Mutations in a minibinder modelled against HisH

The starting design was a helical minibinder of 65 residues, modelled with its third and fourth helices lying against the imidazole glycerol phosphate synthase subunit HisH from Alphaproteobacteria. All structures and binding outcomes described here came from prediction, and none was measured.

Target sequence: MARPNCVVVDYGIGNVFSVLRALERLGFSATLCSDHSKILASDRIILPGVGAFARAASELRARGLDEVIRTFVATGKPFLGICVGMQLLLDASEEFGLSKGLGIIPGTVRMISARDNDGSRCRVPLIGWCPVMETYEGAWRDTPFANLRAANTFYFVHSFQANVVDPSNRIGAHSLGTSAVTSAVVRDNVLGVQFHPERSAEAGHQFLDAFMSQTF

Starting binder sequence: DELDEYAEILGEFLSKEDLEELRKIRNPKIRQQAVYKFAEMAAAGMNDPEEARELIEKIAEIADR

Co-folded model of the target and the binder:
């Protein structure tokens, strides 16, 4: 009967007010918070992030939030990482040298390397509205994507992408030239998206509603 | 120079302190990647996707000279 609450993790980084407004518009209780016990007591958390991976990782560690997130994930409660918050789920990023991530989903964040049909390199950053495609049959079953197939075009702006070790962890991709670029990753209760649902209009709101309403 | 042009385009998303740090980066490829991270942050925060695209394209045009 009671709708789940959500904490948006406050580490000084990310489009936090846009995420909060989107959740409030959908009728969910959402708070911006850095307090460890309030985060651990919440039903779901969202880790936002924009900008430099290394700074985001450093800000998490400075607040002890890296360990709080690992503890939260171990409870099995739903977690969503957005953009750099998704990338932080990986072992490391090569952005500006090697920086450690949270190590929740094995893999490495690397610069997008894509080519057009004429063999020339696609320009990064990638920016625009891109449809997200299922990477293998059944990848979206029991995820927030299960009900979004026809309305799955989202706003992307990024130069780096997640390269997961286990291909089953990559559940969504979008096209850039002749390449598939990672859009979404999952491991158990942990979901990461490269797009910005808080900037993706109706599709983004439907995705956030699905994340808040579903167990995965 | 190019960094001053980037600062004009990025406005509040590139502080004077950020600009000073960018000037210290000797590797031009790494410096350009850092400029694009500020551009990504600006674009992710903008309400109008076409305005965000135009911002990224202006940065790219300078980079391509």
């Amino acid at each position: 009967m009671a709708r789940p609450n959500c904490v948006v993790v406050d580490y000084g980084i990310g489009n936090v007010f846009s995420v909060l407004r989107a959740l409030e518009r959908l009728g969910f209780s959402a708070t911006l918070c850095s307090d460890h016990s309030k985060i651990l007591a919440s039903d779901r958390i969202i880790l936002p992030g924009v900008g430099a991976f290394a700074r985001a990782a450093s800000e998490l560690r400075a607040r002890g939030l890296d360990e709080v997130i690992r503890t939260f994930v171990a409870t099995g409660k739903p977690f969503l990482g957005i953009c750099v918050g998704m990338q932080l789920l990986l072992d490391a990023s090569e952005e500006f040298g090697l920086s450690k991530g949270l190590g929740i989903i094995p893999g490495t964040v690397r610069m997008i390397s894509a080519r057009d049909n004429d063999g020339s390199r696609c320009r990064v950053p990638l920016i625009g509205w891109c449809p997200v495609m299922e990477t293998y049959e059944g990848a979206w079953r029991d995820t927030p994507f299960a009900n979004l197939r026809a309305a799955n075009t989202f706003y992307f702006v990024h130069s780096f992408q997640a390269n997961v070790v286990d291909p089953s962890n990559r559940i969504g991709a979008h096209s850039l030239g002749t390449s598939a670029v990672t859009s979404a990753v999952v491991r158990d209760n942990v979901l990461g998206v490269q797009f910005h649902p808080e900037r993706s209009a109706e599709a983004g709101h439907q995705f956030l509603d699905a994340f808040m309403s579903q167990t995965f | 120079d190019e960094l001053d042009e980037y600062a004009e385009i990025l406005g509040e998303f590139l502080s004077k302190e950020d600009l000073e740090e960018l000037r210290k980066i000797r590797n031009p490829k790494i410096r350009q990647q850092a400029v694009y991270k500020f551009a990504e942050m600006a674009a992710a925060g903008m309400n109008d996707p076409e305005e965000a695209r135009e911002l990224i394209e202006k940065i790219a045009e300078i980079a391509d000279r």

Helix 3 of the binder supplied most of the interface. Its Gln33, Ala34 and Lys37 rested on the target's Phe96, and Lys37 also formed a salt bridge with the target's Glu95. One turn along, Glu40 hydrogen-bonded to the target's Ser159, and the end of the helix reached the target's Tyr155 and Arg199. Helix 4 ran past the target's Trp129, Ile127 and Pro125 and ended with a salt bridge from binder Asp64 to target Arg123. Each candidate was made from the current lead, the best design up to that point, and compared with it.

The first candidate combined Glu21→Ile, Tyr36→His and Ile56→Val. Glu21, in helix 2, had no lasting contact with the target. Tyr36, in helix 3, lay against the target's Pro125, and Ile56, in helix 4, against Pro125 and Ile127. The calculation favored the combination, which became the current lead. His36 touched the target's Met111 and hydrogen-bonded to the backbone of its Val124, Val56 kept only Pro125, and Ile21 made no steady contact. Binder Lys37 also gained the target's Phe160, and binder Phe38 gained its Phe96, while a few other helix 3 contacts lapsed. The new hydrogen bond was a plausible benefit, but this candidate alone could not apportion credit among the mutations.

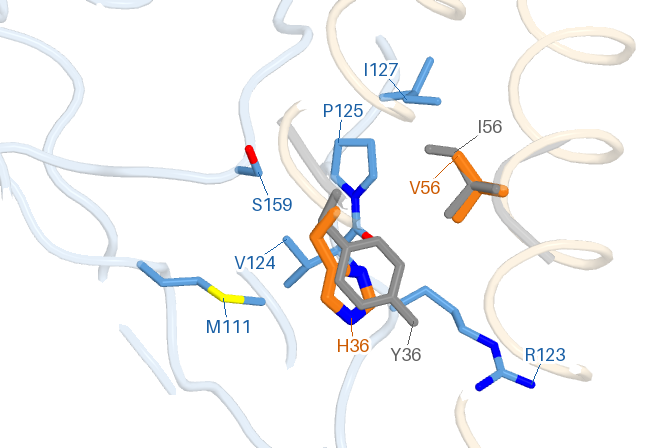
Tyr36→His and Ile56→Val near the target's Met111, Val124, Pro125 and Ile127, with the old binder laid onto the new pose, old side chains in gray, new ones in orange and target residues in blue. Here and below, any dashes link polar atoms that lie close in one sampled model; only those that persist from model to model count as bonds in the text.

Asn27→Asp altered a binder loop residue that had no regular partner on the target. The calculation was essentially indifferent, and the current lead stayed as it was. Asp27 found no partner either, although binder Ala39 lost touch with the target's Pro125. The added negative charge probably lay too far from the interface to matter.

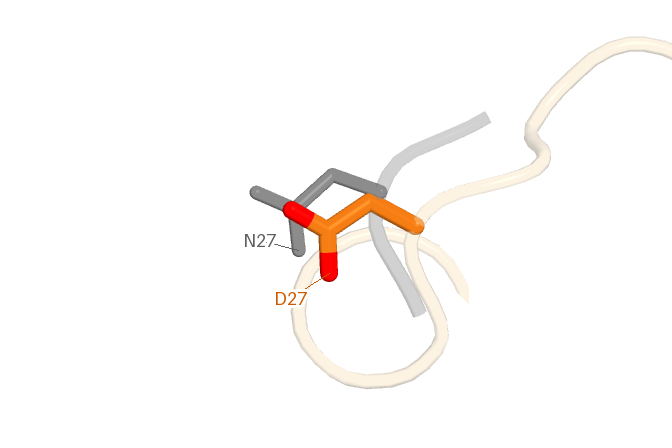
Asn27→Asp, with no target residue near enough to be drawn.

In helix 4, Ala52→Gly removed a methyl group that had rested on the target's Ile127. This mutation was expected to help and was carried forward. Gly52 only grazed Ile127, while binder Val56 gained contact with the target's Arg123 and binder Ile21 with its Phe96. Glycine usually costs a helix some stability, so the gain may have come from letting the binder settle a little differently around the branched side chain of Ile127.

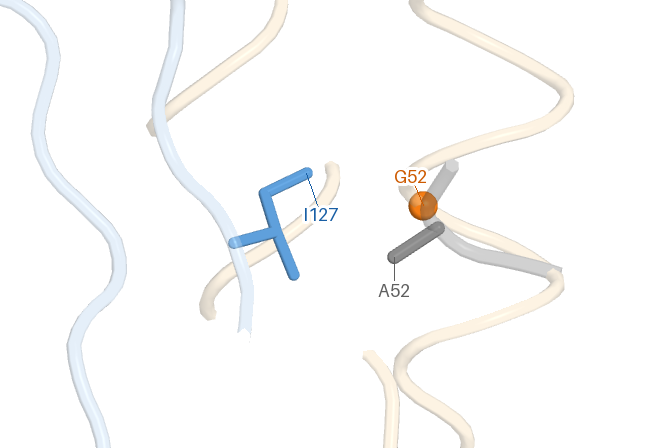
Ala52→Gly beside the target's Ile127.

Glu57→Tyr replaced a helix 4 residue that lay along the target's Arg123 and formed a salt bridge with it. The calculation strongly disfavored this candidate. It yielded no reliable placement of the binder, so there were no new contacts to read. Tyrosine can stack on arginine but cannot offset its charge, and the lost ion pair was a likely cause, perhaps along with the bulk of the ring.

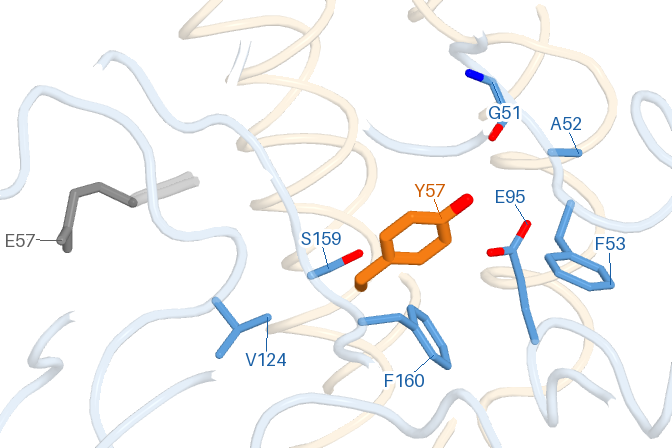
Glu57→Tyr, with the variant laid onto the earlier design's pose and target residues including Glu95, Val124, Ser159 and Phe160 drawn.

Another candidate carried Gln33→Glu, Val35→Ile and His36→Arg, all in helix 3. In the current lead, Gln33 and His36 both touched the target's Met111, His36 held its hydrogen bond to the target's Val124 backbone, and Val35 had no steady contact. Together the mutations were expected to hurt badly, and the set was dropped. The complex could not be modelled with confidence. Placing charged groups beside a nonpolar methionine, or disturbing the histidine's hydrogen bond, could have been responsible, but no single mutation could be blamed.

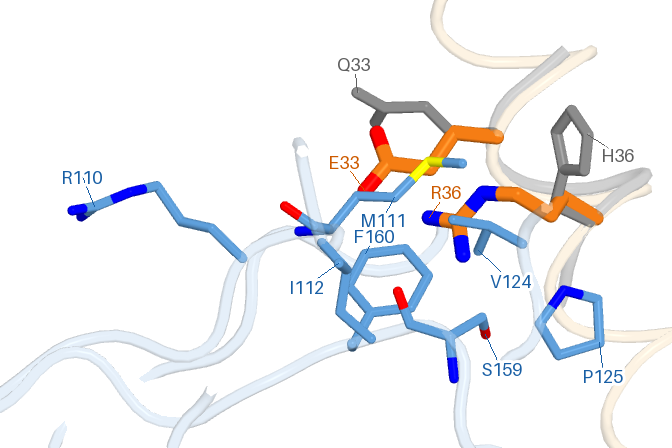
His36→Arg and Gln33→Glu near the target's Arg110, Met111, Val124 and Phe160, with the variant laid onto the earlier design's pose.

His36→Tyr restored the starting residue in place of the histidine that touched the target's Met111 and Val124. It was disfavored by a wide margin. Tyr36 returned to the target's Pro125 and made neither of the histidine's contacts. Binder Lys37 regained contact with the target's Gly51 but lost Phe160, and binder Ile21 and Phe38 came away from the target's Phe96. Because this reversal isolated position 36, it suggested that histidine had contributed to the first candidate's gain. The smaller ring can probably offer a hydrogen bond where tyrosine's more distant hydroxyl cannot.

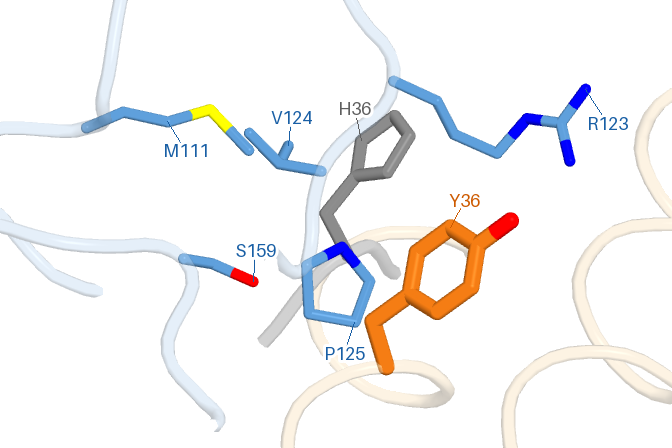
His36→Tyr among the target's Met111, Arg123, Val124, Pro125 and Ser159.

Glu40→His changed the middle of helix 3. The glutamate sat among the target's Pro125, Val157, His158 and Ser159, hydrogen-bonding to both the backbone and the side chain of that serine. The mutation was expected to do severe harm and was not kept. No trustworthy arrangement of the two chains emerged. A carboxylate on a flexible arm can accept hydrogen bonds from a backbone amide and a hydroxyl at once, which a rigid, mostly neutral imidazole would probably struggle to reproduce.

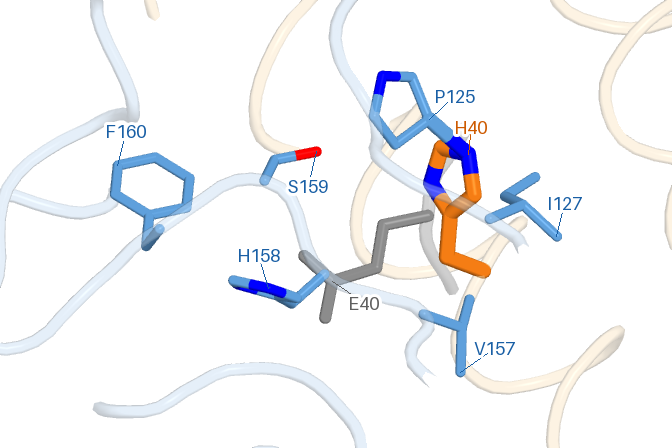
Glu40→His beside the target's Pro125, Val157, His158 and Ser159.

Ala7→Leu enlarged a helix 1 residue that made no sustained contact with the target. The calculation favored it, and this candidate took over as the current lead. Leu7 also stayed clear of the target, and the contacts elsewhere were unchanged, so they did not explain the result. Leucine may have improved the packing among the binder's own helices.

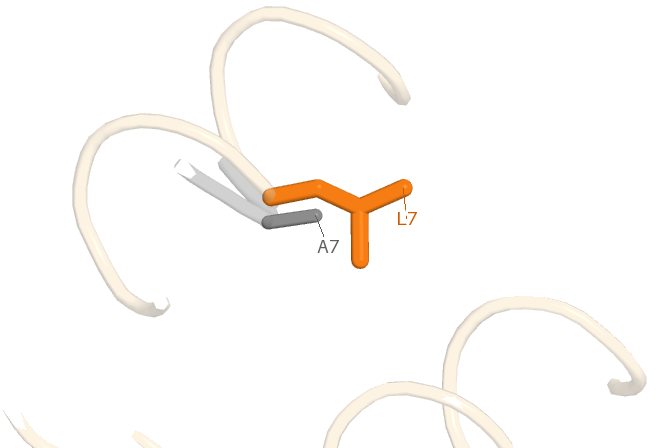
Ala7→Leu, with no target residue within drawing range.

Ala34→Val added bulk where helix 3 met the ring of the target's Phe96. Predicted binding suffered greatly, and the alanine was retained. Val34 still touched Phe96, but binder Ile30 lost the target's Phe96 and Gly97, and binder Val56 lost its Arg123. The branched side chain, which also suits a helix less well than alanine, may have propped the binder away from this target loop.

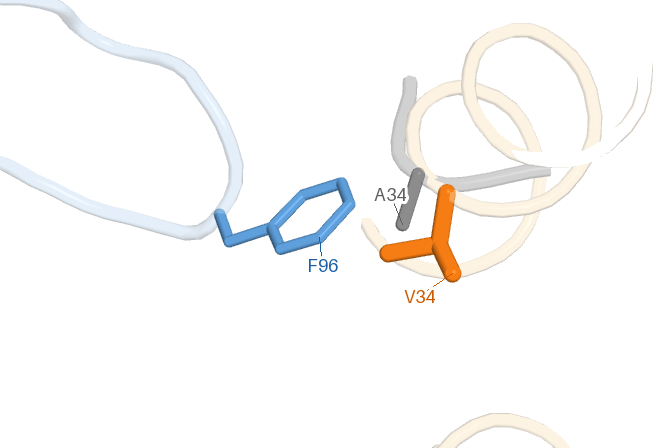
Ala34→Val against the target's Phe96.

Further along helix 3, Ala43→Met lengthened a side chain that was in contact with the target's Ile127. This candidate was heavily disfavored by the calculation. Met43 kept that contact, and binder His36 and Ala39 gained some against the target's Val124 and Pro125. However, binder Arg53 lost its hydrogen bond to the Ile127 backbone, binder Pro49 left the target's Tyr155, and binder Ile30 left its Gly97. Methionine was chemically suited to a nonpolar neighbor but apparently too large, shifting the start of helix 4.

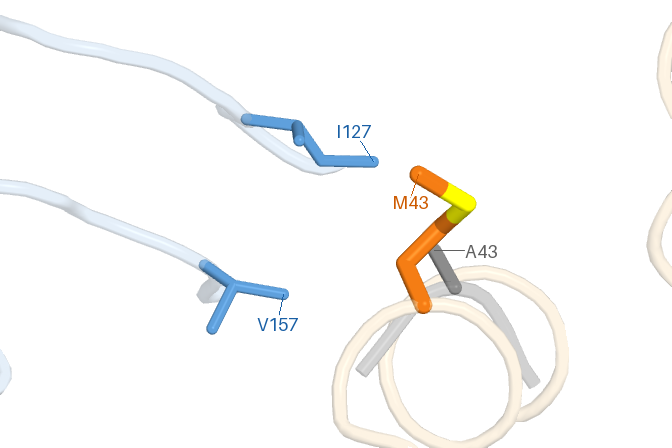
Ala43→Met near the target's Ile127 and Val157.

His36→Ser put a small polar residue in place of the ring that reached the target's Met111 and the backbone of its Val124. The change was expected to hurt, though less than tyrosine had, and histidine stayed. Ser36 lost both interactions and instead hydrogen-bonded through its own backbone to the target's Ser159. With serine seemingly too short and tyrosine too long, the site appeared to depend on reach as well as hydrogen-bonding ability.

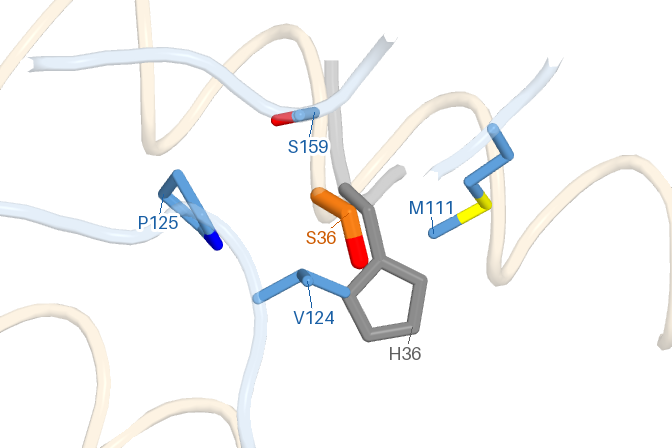
His36→Ser with the target's Met111, Val124, Pro125 and Ser159.

Met46→Phe fell in the binder loop between helices 3 and 4, where the methionine only brushed the target's Arg199. The calculation disfavored the mutation, and it was set aside. The backbone of Phe46 hydrogen-bonded to Arg199, and binder Glu17 and Asp18 formed salt bridges with the target's Arg55. Meanwhile binder Ala43 lost the target's Ile127 and binder Val56 lost its Arg123. The ring may have tilted the binder, trading close packing for peripheral polar contacts that were worth less.

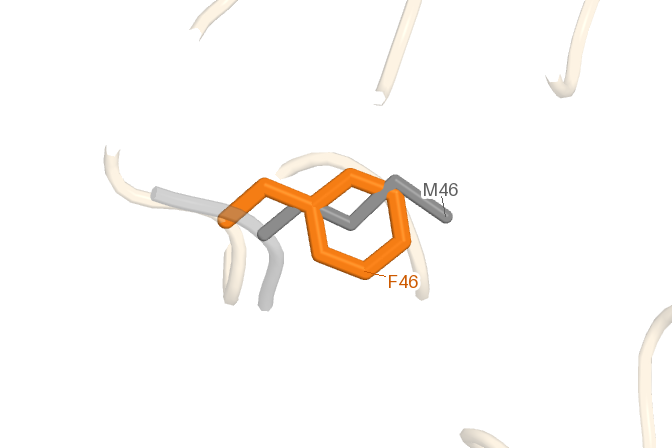
Met46→Phe, with no target residue close enough to appear.

Met41→Tyr exchanged a flexible helix 3 side chain, which lay over the target's Gly51, for an aromatic one. A large loss of binding was predicted, leaving the current lead unchanged. The model gave no dependable position for the binder. A glycine leaves the target's backbone exposed, and methionine can bend to follow such a surface, whereas the stiff tyrosine ring probably had no room.

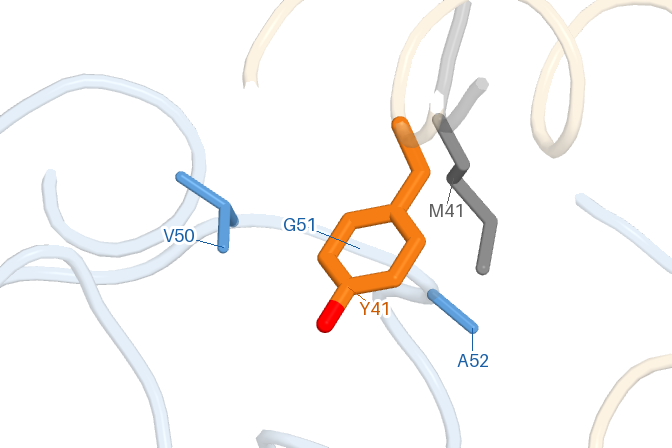
Met41→Tyr next to the target's Val50, Gly51 and Ala52.

With Gln33→Met, the helix 3 amide that touched the target's Met111 became a nonpolar side chain of similar length. This was expected to hurt and was not carried forward. Met33 reached both Met111 and the target's Phe160, and the backbone of binder His36 gained a hydrogen bond to the target's Ser159. At the same time binder Ile30 lost the target's Gly97 and binder Val56 lost its Arg123. A closer local fit may have come at the expense of how the whole binder sat.

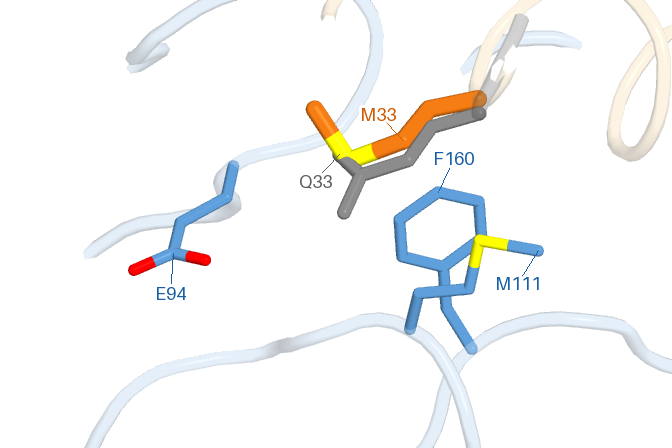
Gln33→Met near the target's Glu94, Met111 and Phe160.

Val56→Tyr placed a ring at the helix 4 position that nestled against the target's Arg123 and Pro125. The calculation came down firmly against it, and valine was kept. No convincing complex was obtained. Both isoleucine and valine had been accommodated here, so the space probably suited a compact aliphatic side chain and could not take a tyrosine.

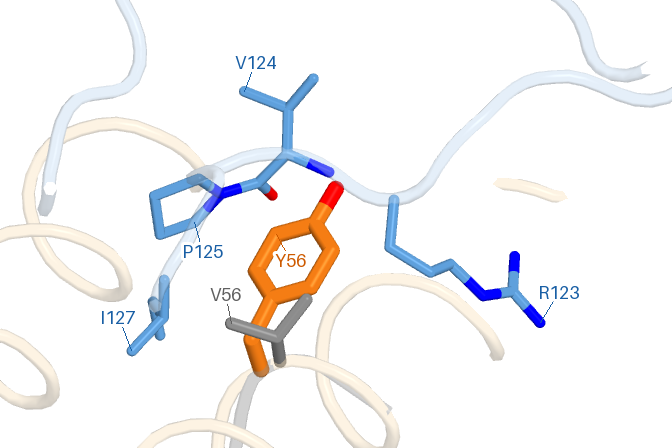
Val56→Tyr near the target's Arg123, Val124, Pro125 and Ile127, with the variant laid onto the earlier design's pose.

The best design overall was the Ala7→Leu candidate, which also carried Glu21→Ile, Tyr36→His, Ala52→Gly and Ile56→Val. The calculation favored it far above the starting design and modelled its interface with confidence.

Final binder sequence: DELDEYLEILGEFLSKEDLEILRKIRNPKIRQQAVHKFAEMAAAGMNDPEEGRELVEKIAEIADR

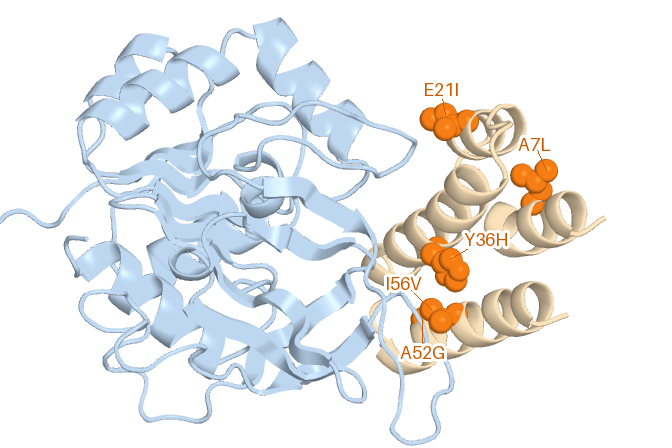
The whole final complex, with the target in pale blue, the binder in pale orange and side chains that differ from the start as orange spheres.

For this target, the predictions favored a binder anchored through helix 3 by well-placed polar groups: glutamate at 40 for the target's Ser159, and histidine at 36 for its Val124 backbone and Met111. Lys37, paired with the target's Glu95, was present throughout but never varied. Around these anchors, binder Ile30, Ala34 and Phe38 covered the target's Phe96, glutamine was preferred to methionine at 33, and a flexible methionine at 41 lay over the target's Gly51. On helix 4, the models favored glutamate at 57 facing the target's Arg123, supported by the untested Asp64, with a compact aliphatic residue at 56 and Arg53 bonded to the target's Ile127 backbone.

The predictions also favored small side chains at close approaches, namely alanine at binder positions 34 and 43 and glycine at 52, and away from the interface they preferred leucine to alanine at 7. They argued against extra bulk at 34 and 43, against tyrosine at 36, 41, 56 or 57 and phenylalanine at 46, and against gaining new contacts at the cost of the fit along the target's stretch from Arg123 to Ile127.